The target is the DUF1320 domain-containing protein from Pedobacter sp.; the sequence shown may be one domain of it.

Target: MFITKDDYLPQIKQNNLESMIQANPAILTSAEAMALDTLKSYLFDRYDTAKIFAATGTERNMHLVQCGVNLVLHLIYQRLPNHRIAPHVEAAYNETINFLERVADGKNGLDLPRRTNPKTGESQQTFRWGSEKKRSLI

Starting binder, a nanobody numbered sequentially along its chain: QVQLVESGGGLVQPGGSLRLSCAASGFTFSSYFMNWYRQVPGQGLEWVTSISIFGSTYYADSVKGRFTVSRDNPKSTVSLQMNSLKPEDTGVYYCMALDARNLNNYHWGQGTQVTVSS

Computed backbone of the complex, before any changes:
Amino acid sequence: MFITKDDYLPQIKQNNLESMIQANPAILTSAEAMALDTLKSYLFDRYDTAKIFAATGTERNMHLVQCGVNLVLHLIYQRLPNHRIAPHVEAAYNETINFLERVADGKNGLDLPRRTNPKTGESQQTFRWGSEKKRSLI
Amino acid sequence: QVQLVESGGGLVQPGGSLRLSCAASGFTFSSYFMNWYRQVPGQGLEWVTSISIFGSTYYADSVKGRFTVSRDNPKSTVSLQMNSLKPEDTGVYYCMALDARNLNNYHWGQGTQVTVSS
């Protein structure tokens, strides 16, 4: 899976995460699915999201991993009794959304696989050039 | 105004089938995760299934292989086909729409009763 348990350590200790989901992996699985789909919704027009989120280990974009973690924690905190989201979780969520909006608007380019259609481009707004490194590998 | 209206609930015998539908209006349906939850008597609200804006489906372990969620974006509907129903599936089923780009923006339907009893 794109997000692993170790990826949460910068934000939350494992015992705290397990307590928040009450040792119920379906709570975490659903939150991770929603977080990944939110990420995909911002990237889909410009990037090959299937390739990006199939990456594992060091091949993953660690900024996107952190964005995913931030979204998951926001979703999980909403399920807590009194469901007040901790200020640092709310701030990380807002920073994540701001970053993703800039990527979706084309204001930030990412060095990630670009979306292409083998016959034609899937979107007129999708960049068809890659980085110099991608072009040299072909 | 936002509306989510569930339908298709009813009384059914164990092993039977029901199909729930949720009709949505007042928002851009294709931009929302669509979810089914249920309120089981004596228990809290339980997540049942989700369908993403890209059509990917996710199921609670208790319903995998028996329930199928689908969406029809042109008609702004999400459906839940429930097969091989068990008495423990009894409850009020709620449709919930969650904005994929604003996770604080969500809407609940009013619910539809499903009763699985001999």
């Amino acid at each position: 899976m794109f997000i692993t348990k170790d990826d949460y350590l910068p934000q939350i200790k494992q015992n705290n995460l397990e307590s928040m989901i009450q040792a119920n992996p379906a709570i975490l699985t659903s939150a991770e699915a929603m977080a990944l789909d939110t990420l995909k919704s911002y990237l889909f027009d410009r990037y090959d999201t299937a390739k990006i989120f199939a990456a594992t280990g060091t091949e993953r974009n660690m900024h996107l991993v952190q964005c995913g973690v931030n979204l998951v924690l926001h979703l999980i905190y909403q399920r807590l009794p009194n469901h007040r989201i901790a200020p640092h979780v709310e701030a990380a969520y807002n920073e994540t959304i701001n970053f993703l909006e800039r990527v979706a608007d084309g204001k930030n380019g990412l060095d990630l696989p670009r979306r292409t259609n083998p016959k034609t481009g899937e979107s007129q707004q999708t960049f068809r050039w890659g980085s110099e490194k991608k072009r040299s590998l072909i | 105004q936002v509306q989510l209206v569930e339908s298709g609930g009813g009384l059914v015998q164990p092993g039977g089938s029901l199909r729930l539908s949720c009709a949505a209006s007042g928002f851009t349906f294709s931009s929302y995760f669509m979810n089914w939850y249920r309120q089981v008597p004596g228990q809290g609200l339980e997540w049942v299934t989700s369908i993403s804006i890209f059509g990917s489906t996710y199921y609670a372990d208790s319903v995998k292989g028996r329930f199928t969620v689908s969406r029809d974006n042109p008609k702004s509907t999400v459906s839940l086909q429930m097969n091989s129903l068990k008495p423990e599936d009894t409850g009020v089923y709620y449709c919930m729409a969650l904005d994929a780009r604003n996770l604080n923006n969500y809407h609940w339907g009013q619910g539809t009763q499903v009763t699985v009893s001999s």

Every structure and every binding outcome described here is computed, and no laboratory measurement of affinity stands behind any of them.

The first round makes the substitution S50M in CDR2 of the binder, and predicted affinity increases relative to the incumbent, which at this point is the starting design. Ser50 only grazes the target's Met34, whereas Met50 packs against it. The likely reason is that a longer, non-polar side chain suits a methionine neighbour better than a small polar one. S50M is carried forward, and the design bearing it becomes the incumbent.

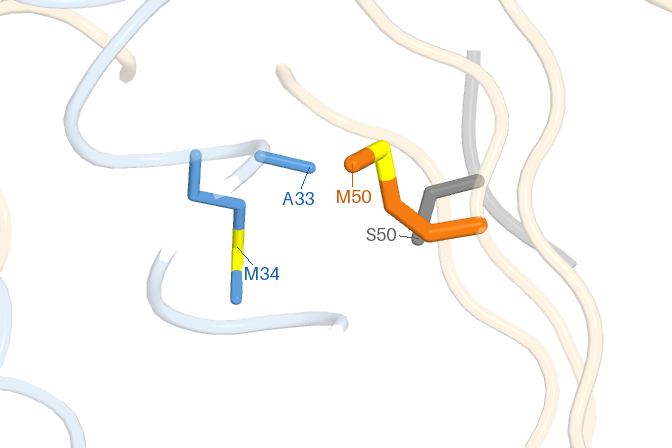
S50M, with the old side chain in gray, the new one in orange and the target's Ala33 and Met34 in blue. Each close-up shows one of several predicted models, with close polar atoms joined by dashes; the discussion ignores those that don't recur across predictions.

The next round tests N35F in CDR1. Under this substitution, interaction with the target is predicted to be disfavoured. Asn35 makes only slight contact with the target's Met34, while Phe35 packs on both Met34 and Arg79. Elsewhere, the binder's Trp47 gives up its packing on Ser30 of the target. The larger side chain perhaps disturbs its surroundings, so that new contact at one position doesn't pay for the change. Asn35 stays.

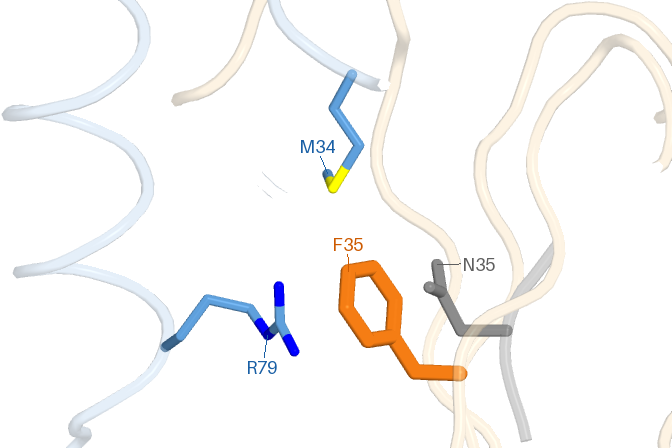
N35F, shown with the target's Met34 and Arg79.

Y106E, near the end of CDR3, comes next. Judged against the incumbent, the variant's predicted hold on the target is firmer. Tyr106 packs on the target's Gln78; Glu106 instead forms a salt bridge with Arg79. Asn104 of the binder also gains a hydrogen bond to Gln78. The pairing of opposite charges probably accounts for at least part of the gain. Y106E joins S50M in the incumbent.

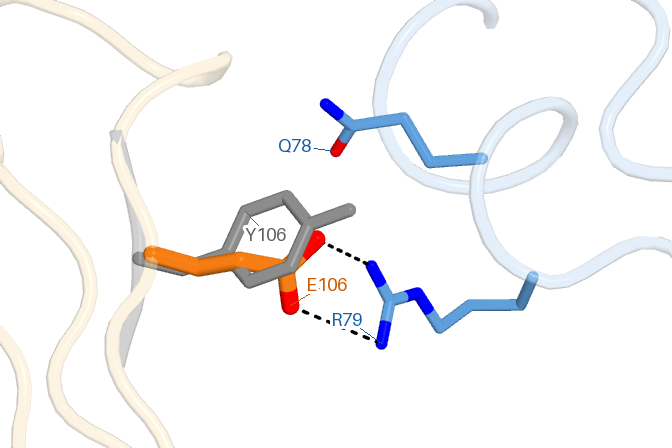
Y106E, shown with the target's Gln78 and Arg79.

The following round replaces a charged CDR3 residue with an aliphatic one, R101L. The change is predicted to hurt binding badly. In the incumbent, the side chain of Arg101 hydrogen-bonds to both the backbone and the side chain of the target's Ser41 and packs on Tyr42, while its own backbone hydrogen-bonds to Tyr42. The model finds no dependable placement for the Leu101 variant, so its contacts can't be read. Leucine's side chain cannot form hydrogen bonds, which plausibly explains much of the loss. Arg101 is kept.

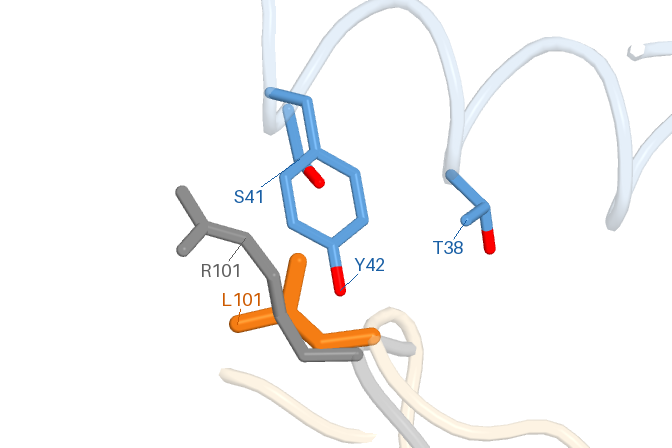
R101L, laid onto the earlier design's pose, with the target's Thr38, Ser41 and Tyr42.

The same position is then given a small polar residue, R101S. Basically, this pushes predicted binding sharply downward. Arg101's contacts with Ser41 and Tyr42 are again the ones at stake, and again no reliable pose emerges for the variant. Unlike leucine, serine can form hydrogen bonds, but it is much shorter than arginine and carries no charge. Taken together, the two rounds suggest that polarity alone is not enough here and that arginine's reach matters too. The incumbent is unchanged.

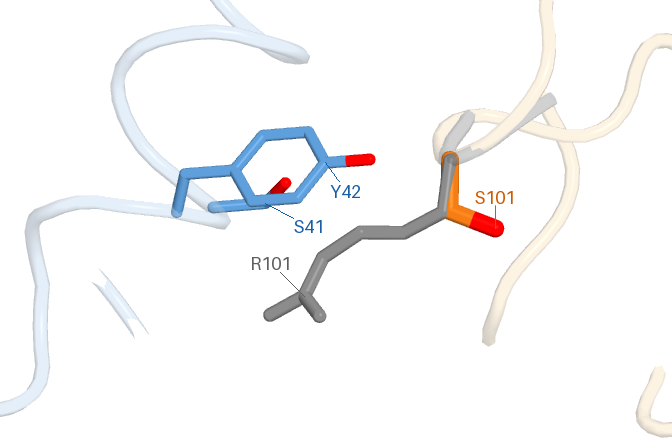
R101S, laid onto the earlier design's pose, with the target's Ser41 and Tyr42.

Attention moves to CDR2 with F54L, and predicted affinity decreases greatly relative to the incumbent. Phe54 packs on the target's Asp37 and Lys40; Leu54 keeps the contact with Lys40 but loses the one with Asp37. Two CDR3 contacts also vanish: the backbone hydrogen bond from Ala100 to Thr38 and Arg101's hydrogen bond to the Ser41 side chain. Leucine is smaller than phenylalanine and has no ring, so it probably fills this spot less well. Phe54 stays.

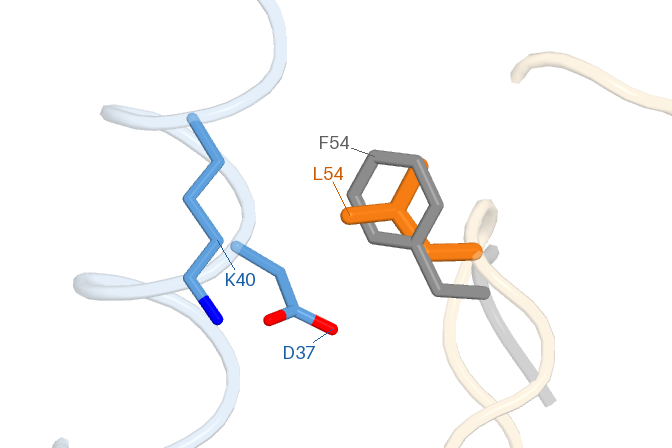
F54L, shown with the target's Asp37 and Lys40.

A second substitution at this position, F54R, swaps the ring for a long, positively charged side chain. Under it, interaction with the target is predicted to be strongly disfavoured. Phe54's packing on Asp37 and Lys40 has no readable replacement, because the variant yields no trustworthy pose. Arginine has length but no aromatic ring, and its charge matches that of Lys40, although Asp37 nearby might have been expected to welcome it. What Leu54 and Arg54 share is the loss of the aromatic ring. The incumbent remains as it was.

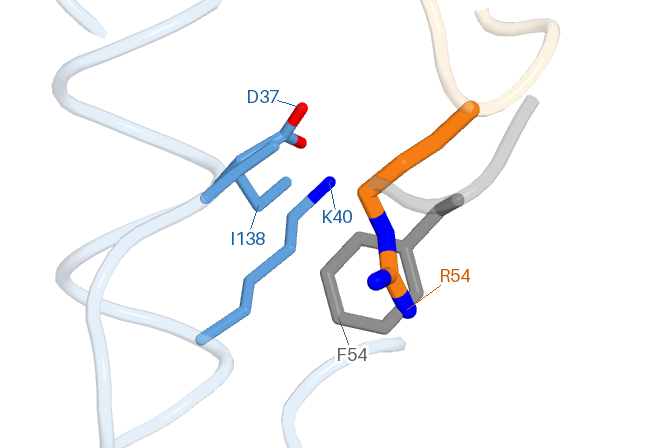
F54R, shown with the target's Asp37, Lys40 and Ile138.

In CDR3, N104D exchanges an amide for an acid of similar size. Judged against the incumbent, the variant's predicted hold is neither firmer nor looser. Asn104 hydrogen-bonds to the target's His74 and Gln78, and Asp104 preserves both bonds. Its negative charge, however, sits close to Glu90 of the target, while the binder's Tyr58 gains packing on Thr29. Repulsion between the two acids may offset any benefit. Asn104 is retained.

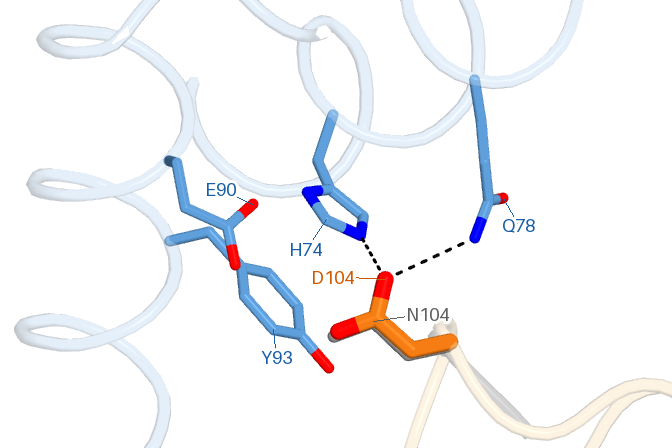
N104D, shown with the target's His74, Gln78, Glu90 and Tyr93.

Position 106 is revisited with E106M, which is predicted to hurt binding. The salt bridge between Glu106 and the target's Arg79 disappears, and Met106 makes only a glancing contact with Gln78. Tyr37 of the binder picks up a hydrogen bond to Arg79, but this doesn't restore the predicted affinity. An uncharged side chain cannot replace the ionic pairing, the likeliest reason for the decline. Glu106 stays.

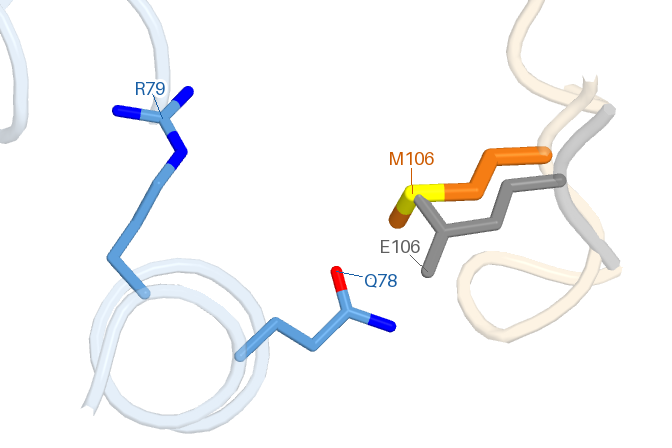
E106M, shown with the target's Gln78 and Arg79.

Next comes S52E in CDR2, and basically it pushes predicted binding far downward. Ser52 hydrogen-bonds to the target's Asp37. With Glu52 the binder settles into a different pose, where the new side chain merely skims Pro81. A negative charge introduced beside Asp37 would be repelled, which may be why the original arrangement is abandoned. Ser52 remains in the incumbent.

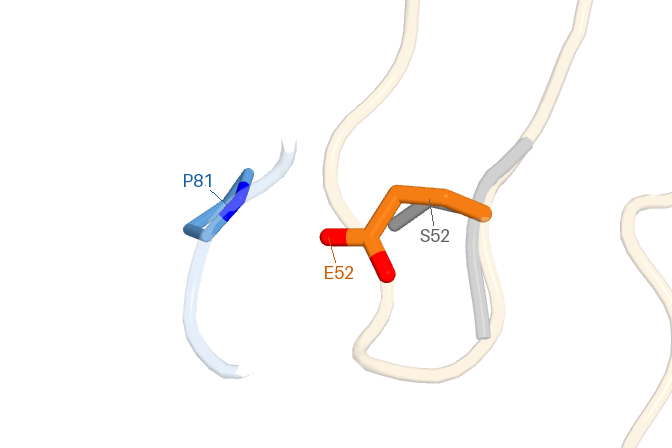
S52E, with the old binder laid onto the new pose and the target's Pro81 drawn.

The round after that enlarges a CDR3 side chain with L98F, and predicted affinity decreases relative to the incumbent. Leu98 packs on the target's Met34; Phe98 does so too and adds Leu75. The backbone of Leu103 gains a hydrogen bond to His74, while Arg101 loses its bond to the Ser41 side chain. These mixed changes don't clearly explain the result, though the extra bulk may be poorly accommodated. Leu98 is kept.

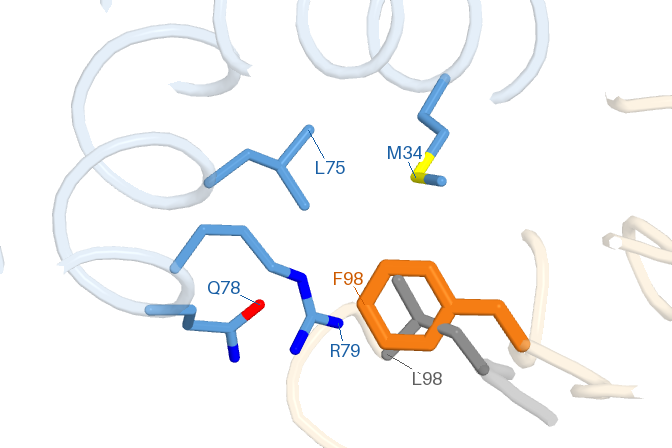
L98F, shown with the target's Met34, Leu75, Gln78 and Arg79.

Position 104 is tested again, now with the non-polar N104L. Under this substitution, interaction with the target is predicted to be strongly disfavoured. Asn104's hydrogen bonds to His74 and Gln78 are both lost, and Leu104 only packs on His74. Asp104, which kept both bonds, held level, so the missing polarity is a reasonable explanation for this much poorer outcome. The incumbent still carries Asn104.

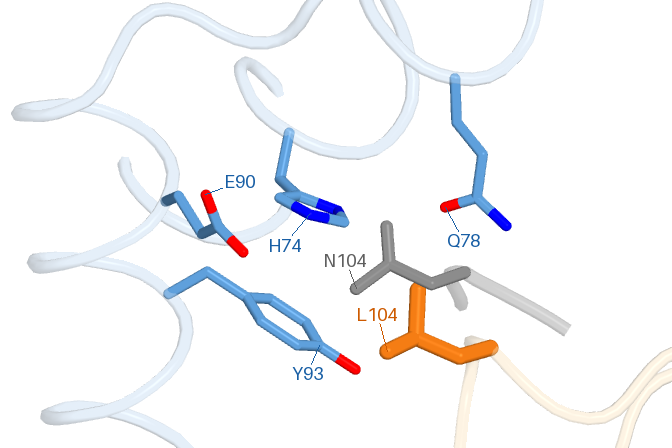
N104L, shown with the target's His74, Gln78, Glu90 and Tyr93.

Y59W, in CDR2, replaces one large aromatic residue with another. Judged against the incumbent, its predicted hold on the target is neither firmer nor looser. Neither Tyr59 nor Trp59 maintains a steady contact with the target, which fits the absence of any clear effect. Tyr59 stays.

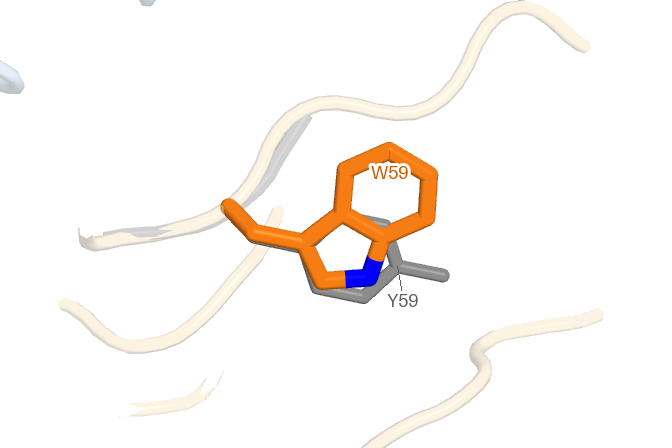
Y59W, where no target residue is close enough to be drawn.

M96W brings a bulky aromatic residue into CDR3, and the change is predicted to be neutral for binding. Met96 hardly reaches the target's Arg79, whereas Trp96 packs on both Met34 and Arg79. At the same time, Asn104 loses its hydrogen bond to Gln78. The added packing and the lost bond may roughly cancel. Met96 is retained.

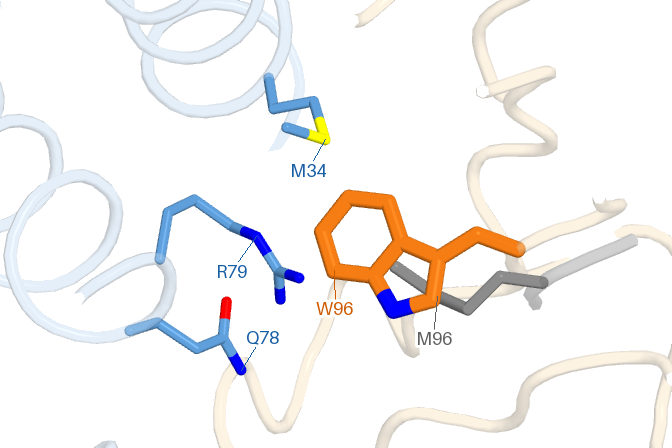
M96W, shown with the target's Met34, Gln78 and Arg79.

In CDR1, F33M trades an aromatic side chain for a flexible one. Basically, it pushes predicted binding upward. Phe33 and Met33 both pack on the target's Met34 and Asp37, so the differences lie elsewhere. Ile53 gains a backbone hydrogen bond to Asp37 and packing on Ser41, and Arg101 gains packing on Ser41. Against this, Trp47 loses its packing on Ala26, Ser52 its hydrogen bond to Asp37, and Arg101 its bond to the Ser41 side chain. The flexible methionine may let neighbouring residues settle better, but the contacts don't settle the matter. F33M joins S50M and Y106E in the new incumbent.

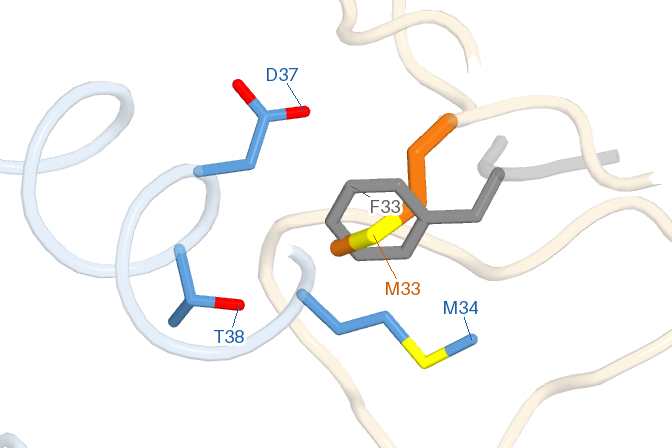
F33M, shown with the target's Met34, Asp37 and Thr38.

N102R then adds a positive charge to CDR3, and predicted affinity is matched to the incumbent. Asn102 makes only slight contact with the target's Tyr93, while Arg102 forms a salt bridge with Glu101 of the target. Meanwhile, Asn104 loses its hydrogen bonds to both His74 and Gln78. The new ionic pairing may compensate for those losses without exceeding them. Asn102 stays.

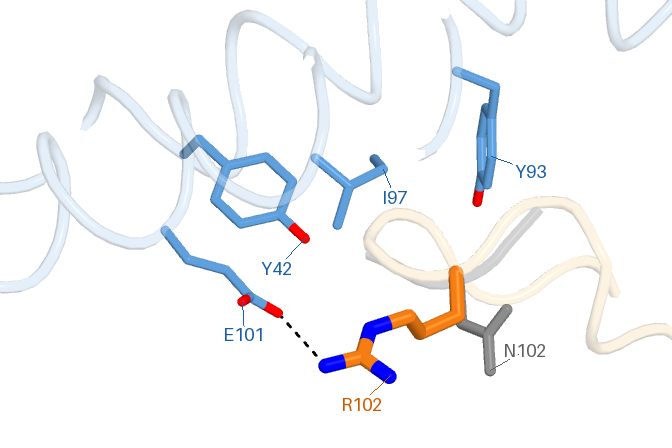
N102R, shown with the target's Tyr42, Tyr93, Ile97 and Glu101.

The best design overall therefore carries F33M, S50M and Y106E, and it is predicted to bind far better than the starting nanobody.

Final binder: QVQLVESGGGLVQPGGSLRLSCAASGFTFSSYMMNWYRQVPGQGLEWVTMISIFGSTYYADSVKGRFTVSRDNPKSTVSLQMNSLKPEDTGVYYCMALDARNLNNEHWGQGTQVTVSS

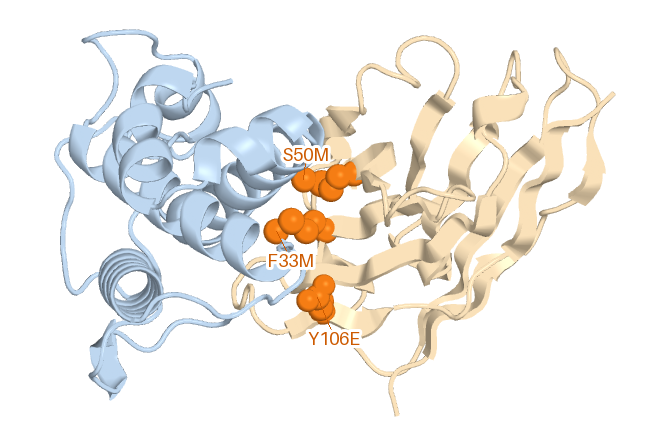
The whole final complex, with the target in pale blue, the binder in pale orange and the side chains that differ from the start as orange spheres.

For this target, the predictions favor methionine at binder positions 33 and 50, beside the target's Met34, though the benefit at 33 is not fully explained. Bulk near Met34 is no guarantee: phenylalanine at 35 or 98 is disfavoured, and tryptophan at 96 gains nothing. Phenylalanine is favored at 54, where neither leucine nor arginine substitutes for it, and arginine at 101, where it meets Ser41 and Tyr42. Position 104 calls for a polar side chain facing His74 and Gln78; asparagine and aspartate serve equally, leucine poorly. Position 106 favors an acid to pair with Arg79, over both tyrosine and methionine. Position 52 should stay small and uncharged near Asp37, since glutamate there is strongly disfavoured. Positions 59, 96 and 102 tolerate the changes tried but offer no predicted gain. Above all, the predictions advise against giving up Arg101's polar reach or Phe54's ring, and against placing a negative charge beside Asp37.